Interviewer: The target is the co-chaperone DjlA N-terminal domain-containing protein from unclassified Deltaproteobacteria, possibly just one domain of it. Its sequence is: MELQQLKSLLDILMAAAAIDGHTALEERKVIQDYLEEMGLIDADQRTELESHRWSFDPEFFHLEAAVKGLGRLGSEERVKVIKLLERVEEADGVIDIQEADFIQRVASKLGANPDEIEALTVEIIEMAPPPLPKH

The starting design, a 68-residue minibinder, is: SNLRIRRTFKSFEELKRWGEEQGLEVYRISPYTVDLYLYEEDGIIQLTYLLRDGRWRFRYIYLYNYNQ

Modelled complex:
Amino acid sequence: MELQQLKSLLDILMAAAAIDGHTALEERKVIQDYLEEMGLIDADQRTELESHRWSFDPEFFHLEAAVKGLGRLGSEERVKVIKLLERVEEADGVIDIQEADFIQRVASKLGANPDEIEALTVEIIEMAPPPLPKH
Amino acid sequence: SNLRIRRTFKSFEELKRWGEEQGLEVYRISPYTVDLYLYEEDGIIQLTYLLRDGRWRFRYIYLYNYNQ
Repeated sequence: MELQQLKSLLDILMAAAAIDGHTALEERKVIQDYLEEMGLIDADQRTELESHRWSFDPEFFHLEAAVKGLGRLGSEERVKVIKLLERVEEADGVIDIQEADFIQRVASKLGANPDEIEALTVEIIEMAPPPLPKH
Repeated sequence: SNLRIRRTFKSFEELKRWGEEQGLEVYRISPYTVDLYLYEEDGIIQLTYLLRDGRWRFRYIYLYNYNQ
């Protein structure tokens, strides 16, 4: 992936970790290690990404801007992003509804189709109240 | 409610014990499916676990809203 795309992906993953208060530099390094394990990072990109993750501030995170920085992804890349989000939010073996909701919001903004969303391990289904009678 | 939901359990008995400790009603609706319910004033939260690869794995959250 290009360096700007990787910076935006790191921002999304660090924002996911921040939902449950995981903002320490050690936790951010683990997120970069996940990207490396997936073969997304070239060796010459590591130092710049380290500098980027140190400067991350969840208070200034904007999902639309980060998705724009990620750019257009192919299907395989979208599935990888969704799986990384899942891994980040589930690192301690637990999840809450807000974390699961964030994954679904990212998947929607990336234009993920239903087959790609099946890569999620948890799916939120909102049961709307019965529709009001029209007549 | 702000449930911290465990992703997997080794057995139905472990899942049932955990669910009851959280105040959930636990129903094993088939050999492969467990539903857990939290009844709140304005709705129901349903968790669904599926048996896969010898483990009970959290798969679905259903949110039912009474007030619309």

Where do they meet?

Designer: The structures and binding outcomes discussed here are all computed, not observed in experiments. The binder's fourth strand pairs with the target's Glu123 to Met127 through backbone hydrogen bonds, while its side chains rest on target Ile95, Ile97, Val122, Ile124, Ile125 and Met127. The binder's N-terminal loop runs along target Gly93 to Ile95, with its Arg4 and Arg7 reaching nearby acidic residues. This design is our first reference, and a candidate replaces the reference only by outranking it.

Interviewer: What happens when we change the binder's Tyr64→Leu?

Designer: The modelled interaction gets weaker. Tyr64, on the fourth strand, lies against target Met127. Leucine is hydrophobic too, but lacks the flat ring that suits a methionine neighbour. The candidate has no reliable predicted placement, so that explanation is an inference.

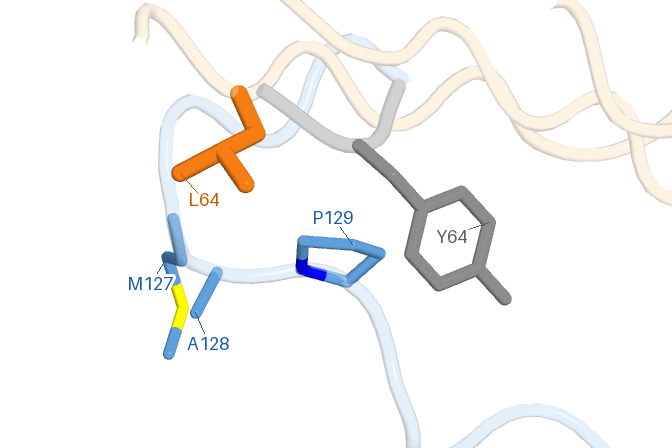
Tyr64→Leu beside target Met127, Ala128 and Pro129, with the old side chain gray, the new one orange and target residues blue. The close-ups each come from a single predicted structure, whose polar contacts are dashed; the text counts only contacts that most of the models share.

Interviewer: And Ile61→Val with Tyr64→Arg?

Designer: That pair ranks worse. Binder Ile61 sits mid-strand against target Ile97, Val122 and Ile124. Valine offers less to fill that space, while arginine replaces the ring beside Met127 with a charged chain. The new arrangement is uncertain, and either change could be responsible.

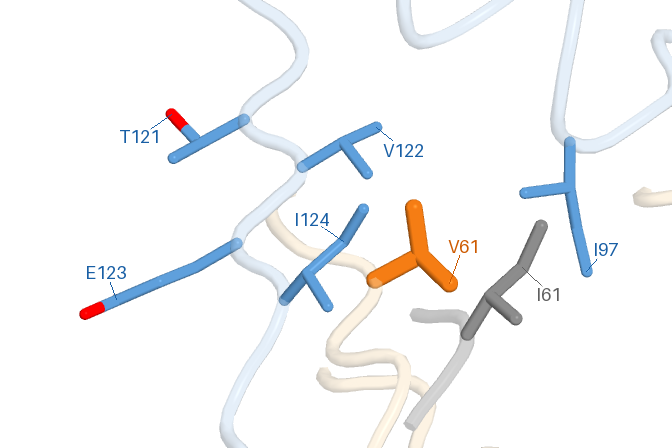
Ile61→Val with target Ile97, Val122 and Ile124.

Interviewer: What about Tyr64→Asp?

Designer: It is less likely to bind, by the model, which cannot place it with confidence. A short, negative side chain is plausibly a poor partner for Met127, and aspartate also tends to disfavor strands.

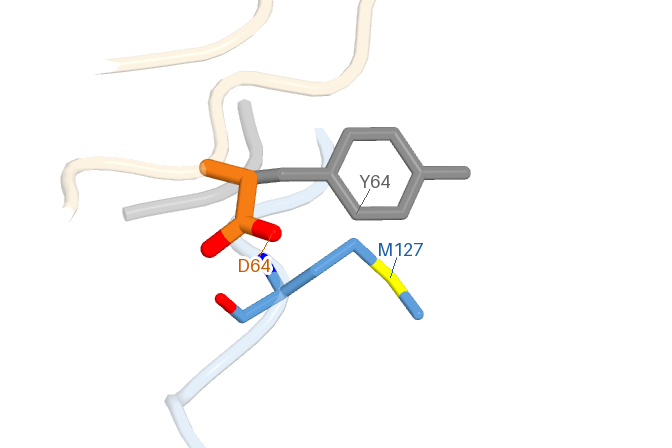
Tyr64→Asp overlaid on the reference pose, beside target Met127.

Interviewer: How does Ile45→Trp with Ile61→Glu fare?

Designer: The combination is predicted to impair binding. Binder Ile45, on the third strand, shares target Ile97 with Ile61. Tryptophan might crowd that spot, and glutamate would bring charge into a hydrophobic cluster. No dependable structure emerges to show which matters.

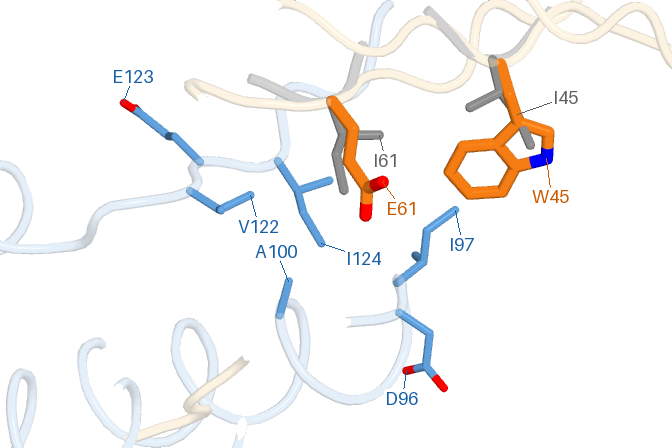
Ile45→Trp and Ile61→Glu overlaid on the reference pose, near target Ile97, Val122 and Ile124.

Interviewer: Suppose we take Arg6→Ile.

Designer: It ranks worse. Arg6, in the binder's N-terminal loop, only grazes target Gly93 and Val94, and the candidate's position is unresolved. The contacts don't explain this result.

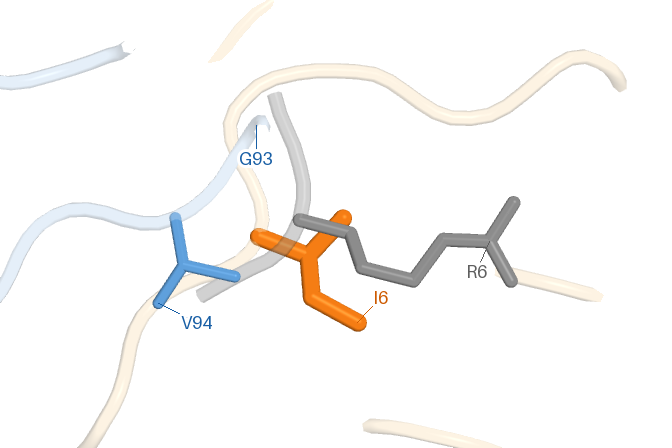
Arg6→Ile beside target Gly93 and Val94.

Interviewer: And Arg7→Lys together with Ile44→Thr?

Designer: Here the modelled interaction weakens. Binder Arg7 forms a salt bridge with target Glu90 and a hydrogen bond to Thr121, and lysine keeps the charge with a different reach. Ile44, on the third strand, has no lasting target contact, though threonine could affect the binder's own fold. Without a trustworthy pose, the cause stays open.

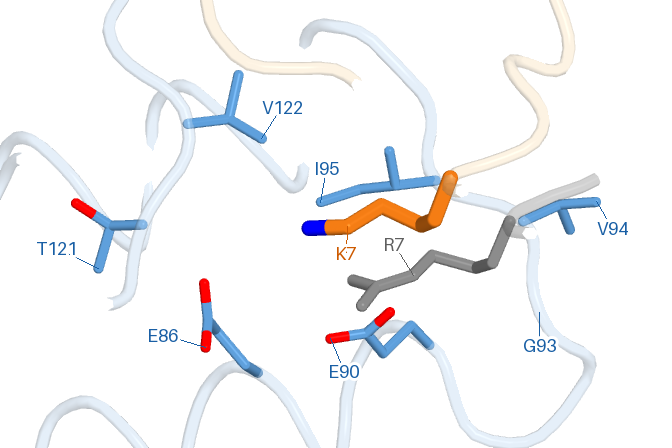
Arg7→Lys near target Glu90, Gly93 and Thr121.

Interviewer: What comes of Ile5→Lys with Arg7→Gln?

Designer: By the model, this candidate is less likely to bind. Both residues tie the binder's loop down through backbone hydrogen bonds, Ile5 to target Ile95 and Arg7 to Gly93. Lysine puts a charge near Ile95, and glutamine is neutral but still polar. Either may suit this stretch poorly, but the model settles on no clear arrangement.

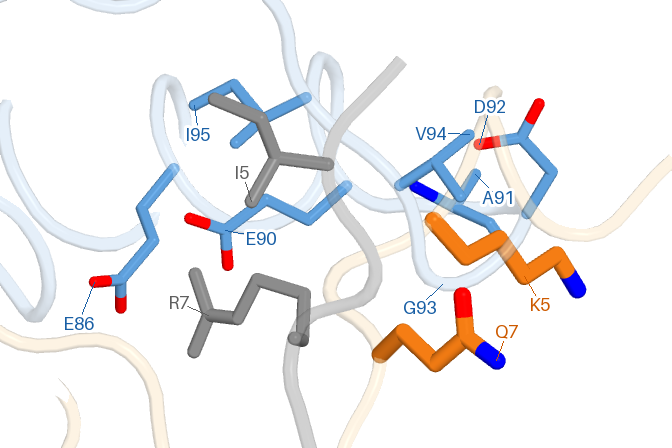
Ile5→Lys and Arg7→Gln overlaid on the reference pose, near target Glu90, Gly93 and Ile95.

Interviewer: How about Arg6→Lys and Arg59→Phe?

Designer: Together they rank worse. Binder Arg6 has little contact to lose, whereas Arg59, on the fourth strand, holds target Glu123 through both its backbone and a salt bridge. Phenylalanine cannot supply that charge. This is a possible cause, though the changes come together and the placement is doubtful.

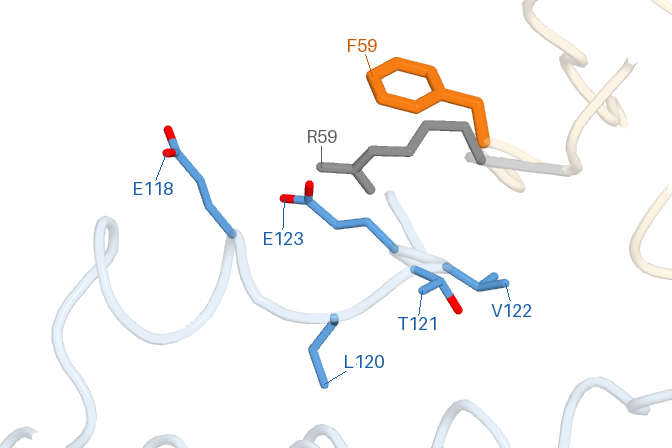
Arg59→Phe overlaid on the reference pose, near target Glu118, Leu120 and Glu123.

Interviewer: What do Phe58→Tyr and Leu63→Phe do?

Designer: They are predicted to impair binding. On the fourth strand, Phe58 touches target Ile95 and Val122, and Leu63 touches Ile124. Both changes add bulk, and tyrosine brings a hydroxyl toward nonpolar neighbours. Crowding is conceivable, but there is no reliable structure to confirm it.

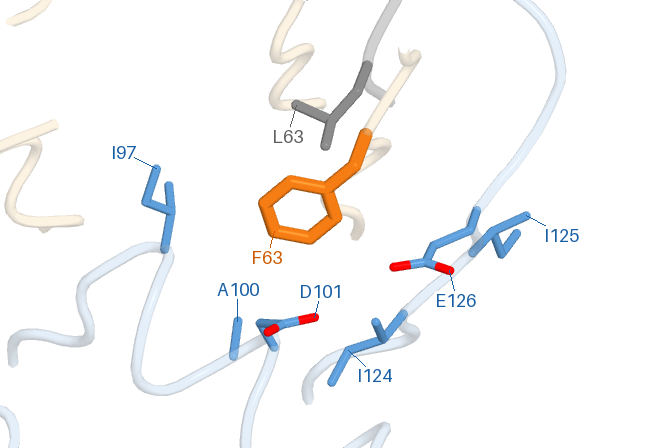
Leu63→Phe near target Ile97, Ile124 and Ile125.

Interviewer: And Arg7→Met with Arg59→Lys?

Designer: The modelled interaction gets much stronger. Binder Met7 gives up the salt bridge with target Glu90 and the hydrogen bond to Thr121, but keeps the backbone bond to Gly93 and now also nestles against Val94, Ile95 and Val122. Lys59 retains the links to Glu123 and adds a hydrogen bond to the backbone of target Leu120.

A flexible nonpolar chain may suit position 7 better than polar ones, and lysine's tip seems well placed for a backbone oxygen. Neither change can take the credit alone. Both are carried forward in the new reference.

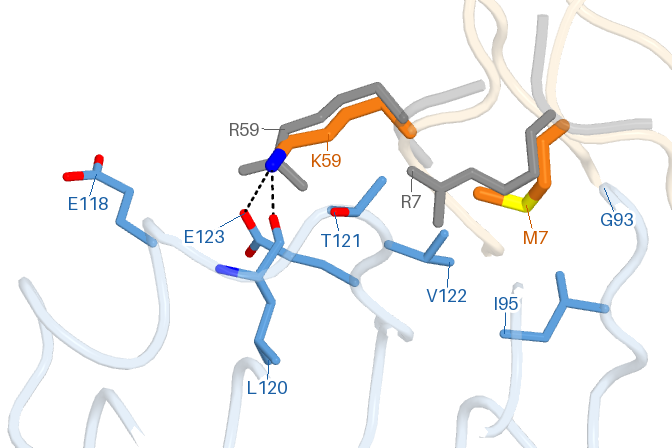
Arg7→Met and Arg59→Lys with target Gly93, Ile95, Leu120, Val122 and Glu123.

Interviewer: From there, what does Phe58→Ile do?

Designer: It ranks far better and becomes the reference. Binder Ile58 keeps the contact with target Val122 but no longer reaches Ile95. Elsewhere, Met7 loses Val122, while Lys59 gains a hydrogen bond to the backbone of target Glu118 and Leu63 reaches Ile97. Isoleucine is smaller and favors strands, so it may let the paired strands settle together more comfortably. A residue can touch less and still serve the interface better.

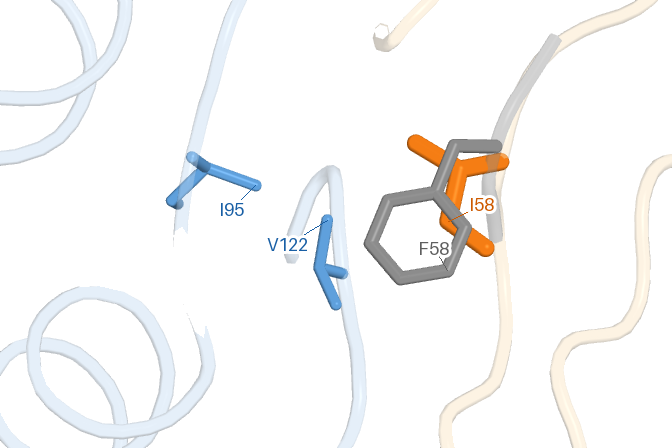
Phe58→Ile beside target Ile95 and Val122.

Interviewer: What about Lys59→Arg with Ile61→Glu?

Designer: That candidate is far less likely to bind, by the model, and cannot be positioned reliably. Arginine may not reproduce the bonds from Lys59 to the target backbone at Glu118 and Leu120. Glutamate again places charge among target Ile97, Val122 and Ile124, where shedding its water would be costly. Their separate effects are unknown.

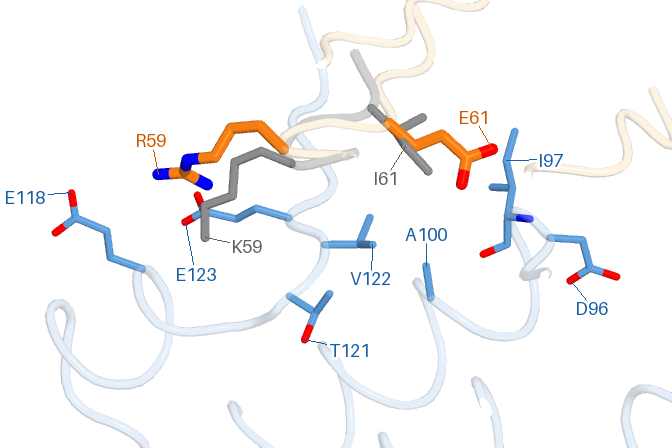
Lys59→Arg and Ile61→Glu overlaid on the reference pose, near target Ile97, Glu118, Val122 and Glu123.

Interviewer: And Lys59→Thr with Leu63→Val?

Designer: These are predicted to impair binding severely. Both residues keep their strand-pairing hydrogen bonds, but Thr59 loses the links to target Glu118 and Leu120, and Val63 loses Ile97 and Ile124. Binder Tyr66, in the loop after the strand, also comes away from target Pro130. The shorter side chains apparently lack the reach, and backbone pairing alone does not seem to compensate.

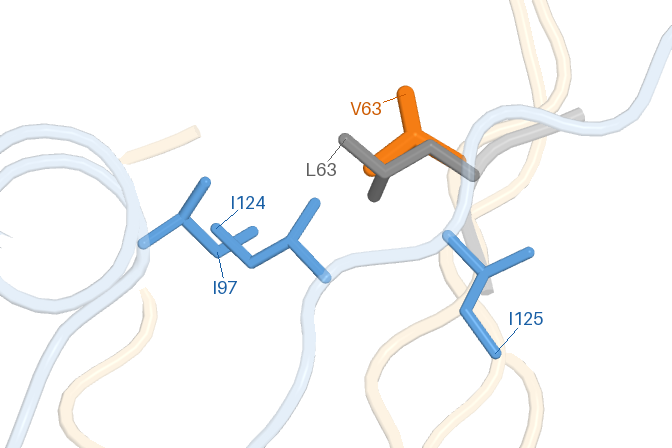
Leu63→Val near target Ile97, Ile124 and Ile125.

Interviewer: How does Ile61→Thr fare?

Designer: The modelled interaction gets much weaker. Threonine keeps the backbone bonds to target Glu123 and Ile125 and still touches Ile97 and Ile124, but loses Val122. It is branched like isoleucine, yet smaller and polar. This single change suggests the position needs a full-sized hydrophobic side chain, which also fits the candidates containing valine or glutamate there.

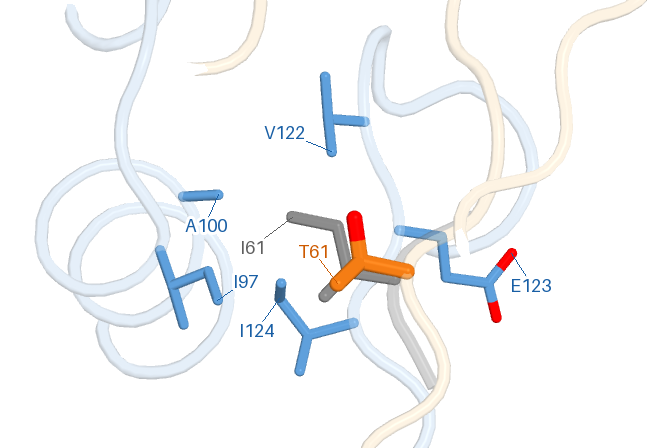
Ile61→Thr among target Ile97, Val122 and Ile124.

Interviewer: What follows from Tyr60→Glu?

Designer: A worse ranking. Binder Tyr60 lies across target Glu123 and Ile125, on the other face of the strand from Ile61. Glutamate keeps the Ile125 contact but puts its negative charge close to Glu123, so repulsion probably replaces useful packing.

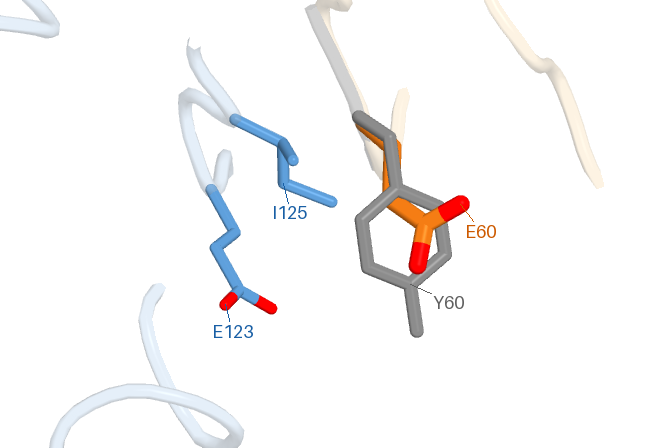
Tyr60→Glu beside target Glu123 and Ile125.

Interviewer: And Ile58→Tyr?

Designer: By the model, binding becomes much less likely, with no credible pose. Binder Ile58 fits against target Val122, and tyrosine brings back a large ring with an added hydroxyl. Since phenylalanine also ranks below isoleucine here, a compact aliphatic side chain appears to fit best.

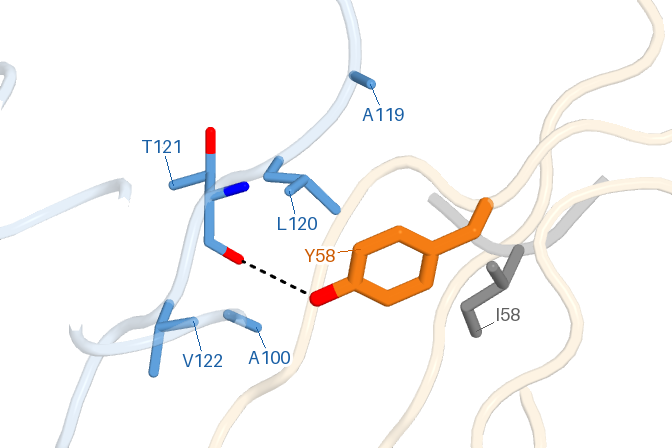
Ile58→Tyr near target Ala119, Leu120 and Val122.

Interviewer: What happens with Leu3→Ile and Tyr64→His?

Designer: The ranking stays about the same, so the reference stands. Position 3, in the binder's loop, only brushes target Ile95 and Asp96, and isoleucine adds a light touch on Ile97. His64 keeps Met127 but loses the Pro130 contact that tyrosine makes in this reference. A flat ring may be what matters at 64, although the leucine, arginine and aspartate candidates come from a different reference, and the present changes could offset each other.

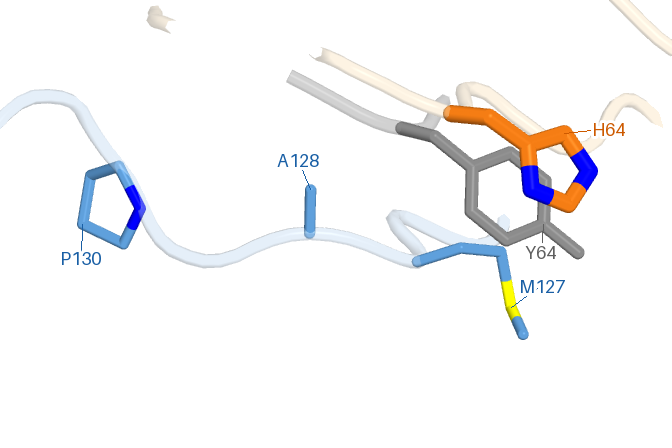
Tyr64→His near target Met127, Ala128 and Pro130.

Interviewer: And Ile5→Met?

Designer: Predicted binding is essentially unchanged, and the reference keeps Ile5. Methionine preserves the backbone bond and packing with target Ile95 and extends to Asp96 and Ile97. Those extra contacts bring no evident benefit, perhaps because holding a flexible chain still has a cost.

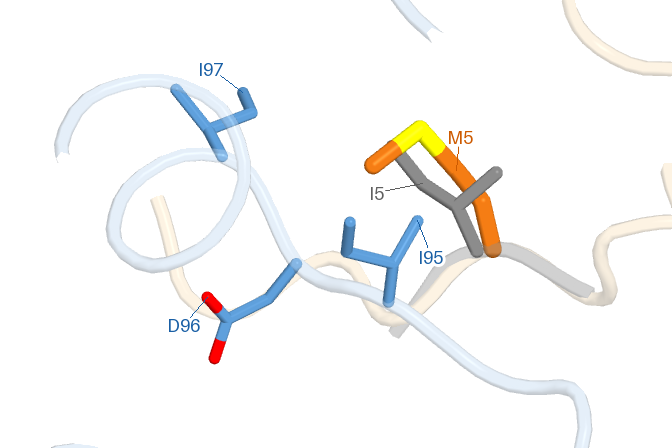
Ile5→Met beside target Ile95, Asp96 and Ile97.

Interviewer: Which design comes out best overall?

Designer: The one carrying Arg7→Met, Phe58→Ile and Arg59→Lys. It ranks far better than the start, and its interface is predicted with confidence. Its sequence is: SNLRIRMTFKSFEELKRWGEEQGLEVYRISPYTVDLYLYEEDGIIQLTYLLRDGRWRIKYIYLYNYNQ

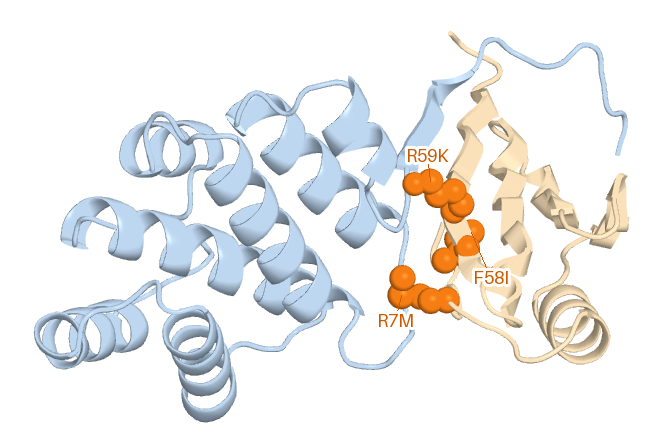
The final complex, with the target pale blue, the binder pale orange and the side chains that differ from the start as orange spheres.

Interviewer: So what does this target want from a binder?

Designer: The predictions favor a strand that pairs with target Glu123 to Met127 and carries well-fitted hydrophobic side chains. That means isoleucine at binder position 58 against Val122, isoleucine at 61 among Ile97, Val122 and Ile124, and leucine at 63 against Ile97 and Ile124. Lysine at 59 reaches the target backbone at Glu118 and Leu120, and the rings at 60, 62 and 64 cover Glu123, Ile125 and Met127.

In the binder's loop, they favor methionine at 7, as tested alongside Lys59, and accept isoleucine or methionine at 5. Arg4 pairs with target Asp92, Asp96 and Glu99, though neither it nor Tyr62 is varied here.

They disfavor large rings at 58, smaller or polar residues at 61, and negative charge at 60 or 64. Shortening 59 and 63 together also fares poorly. Whether any of these designs really binds remains a question for experiment.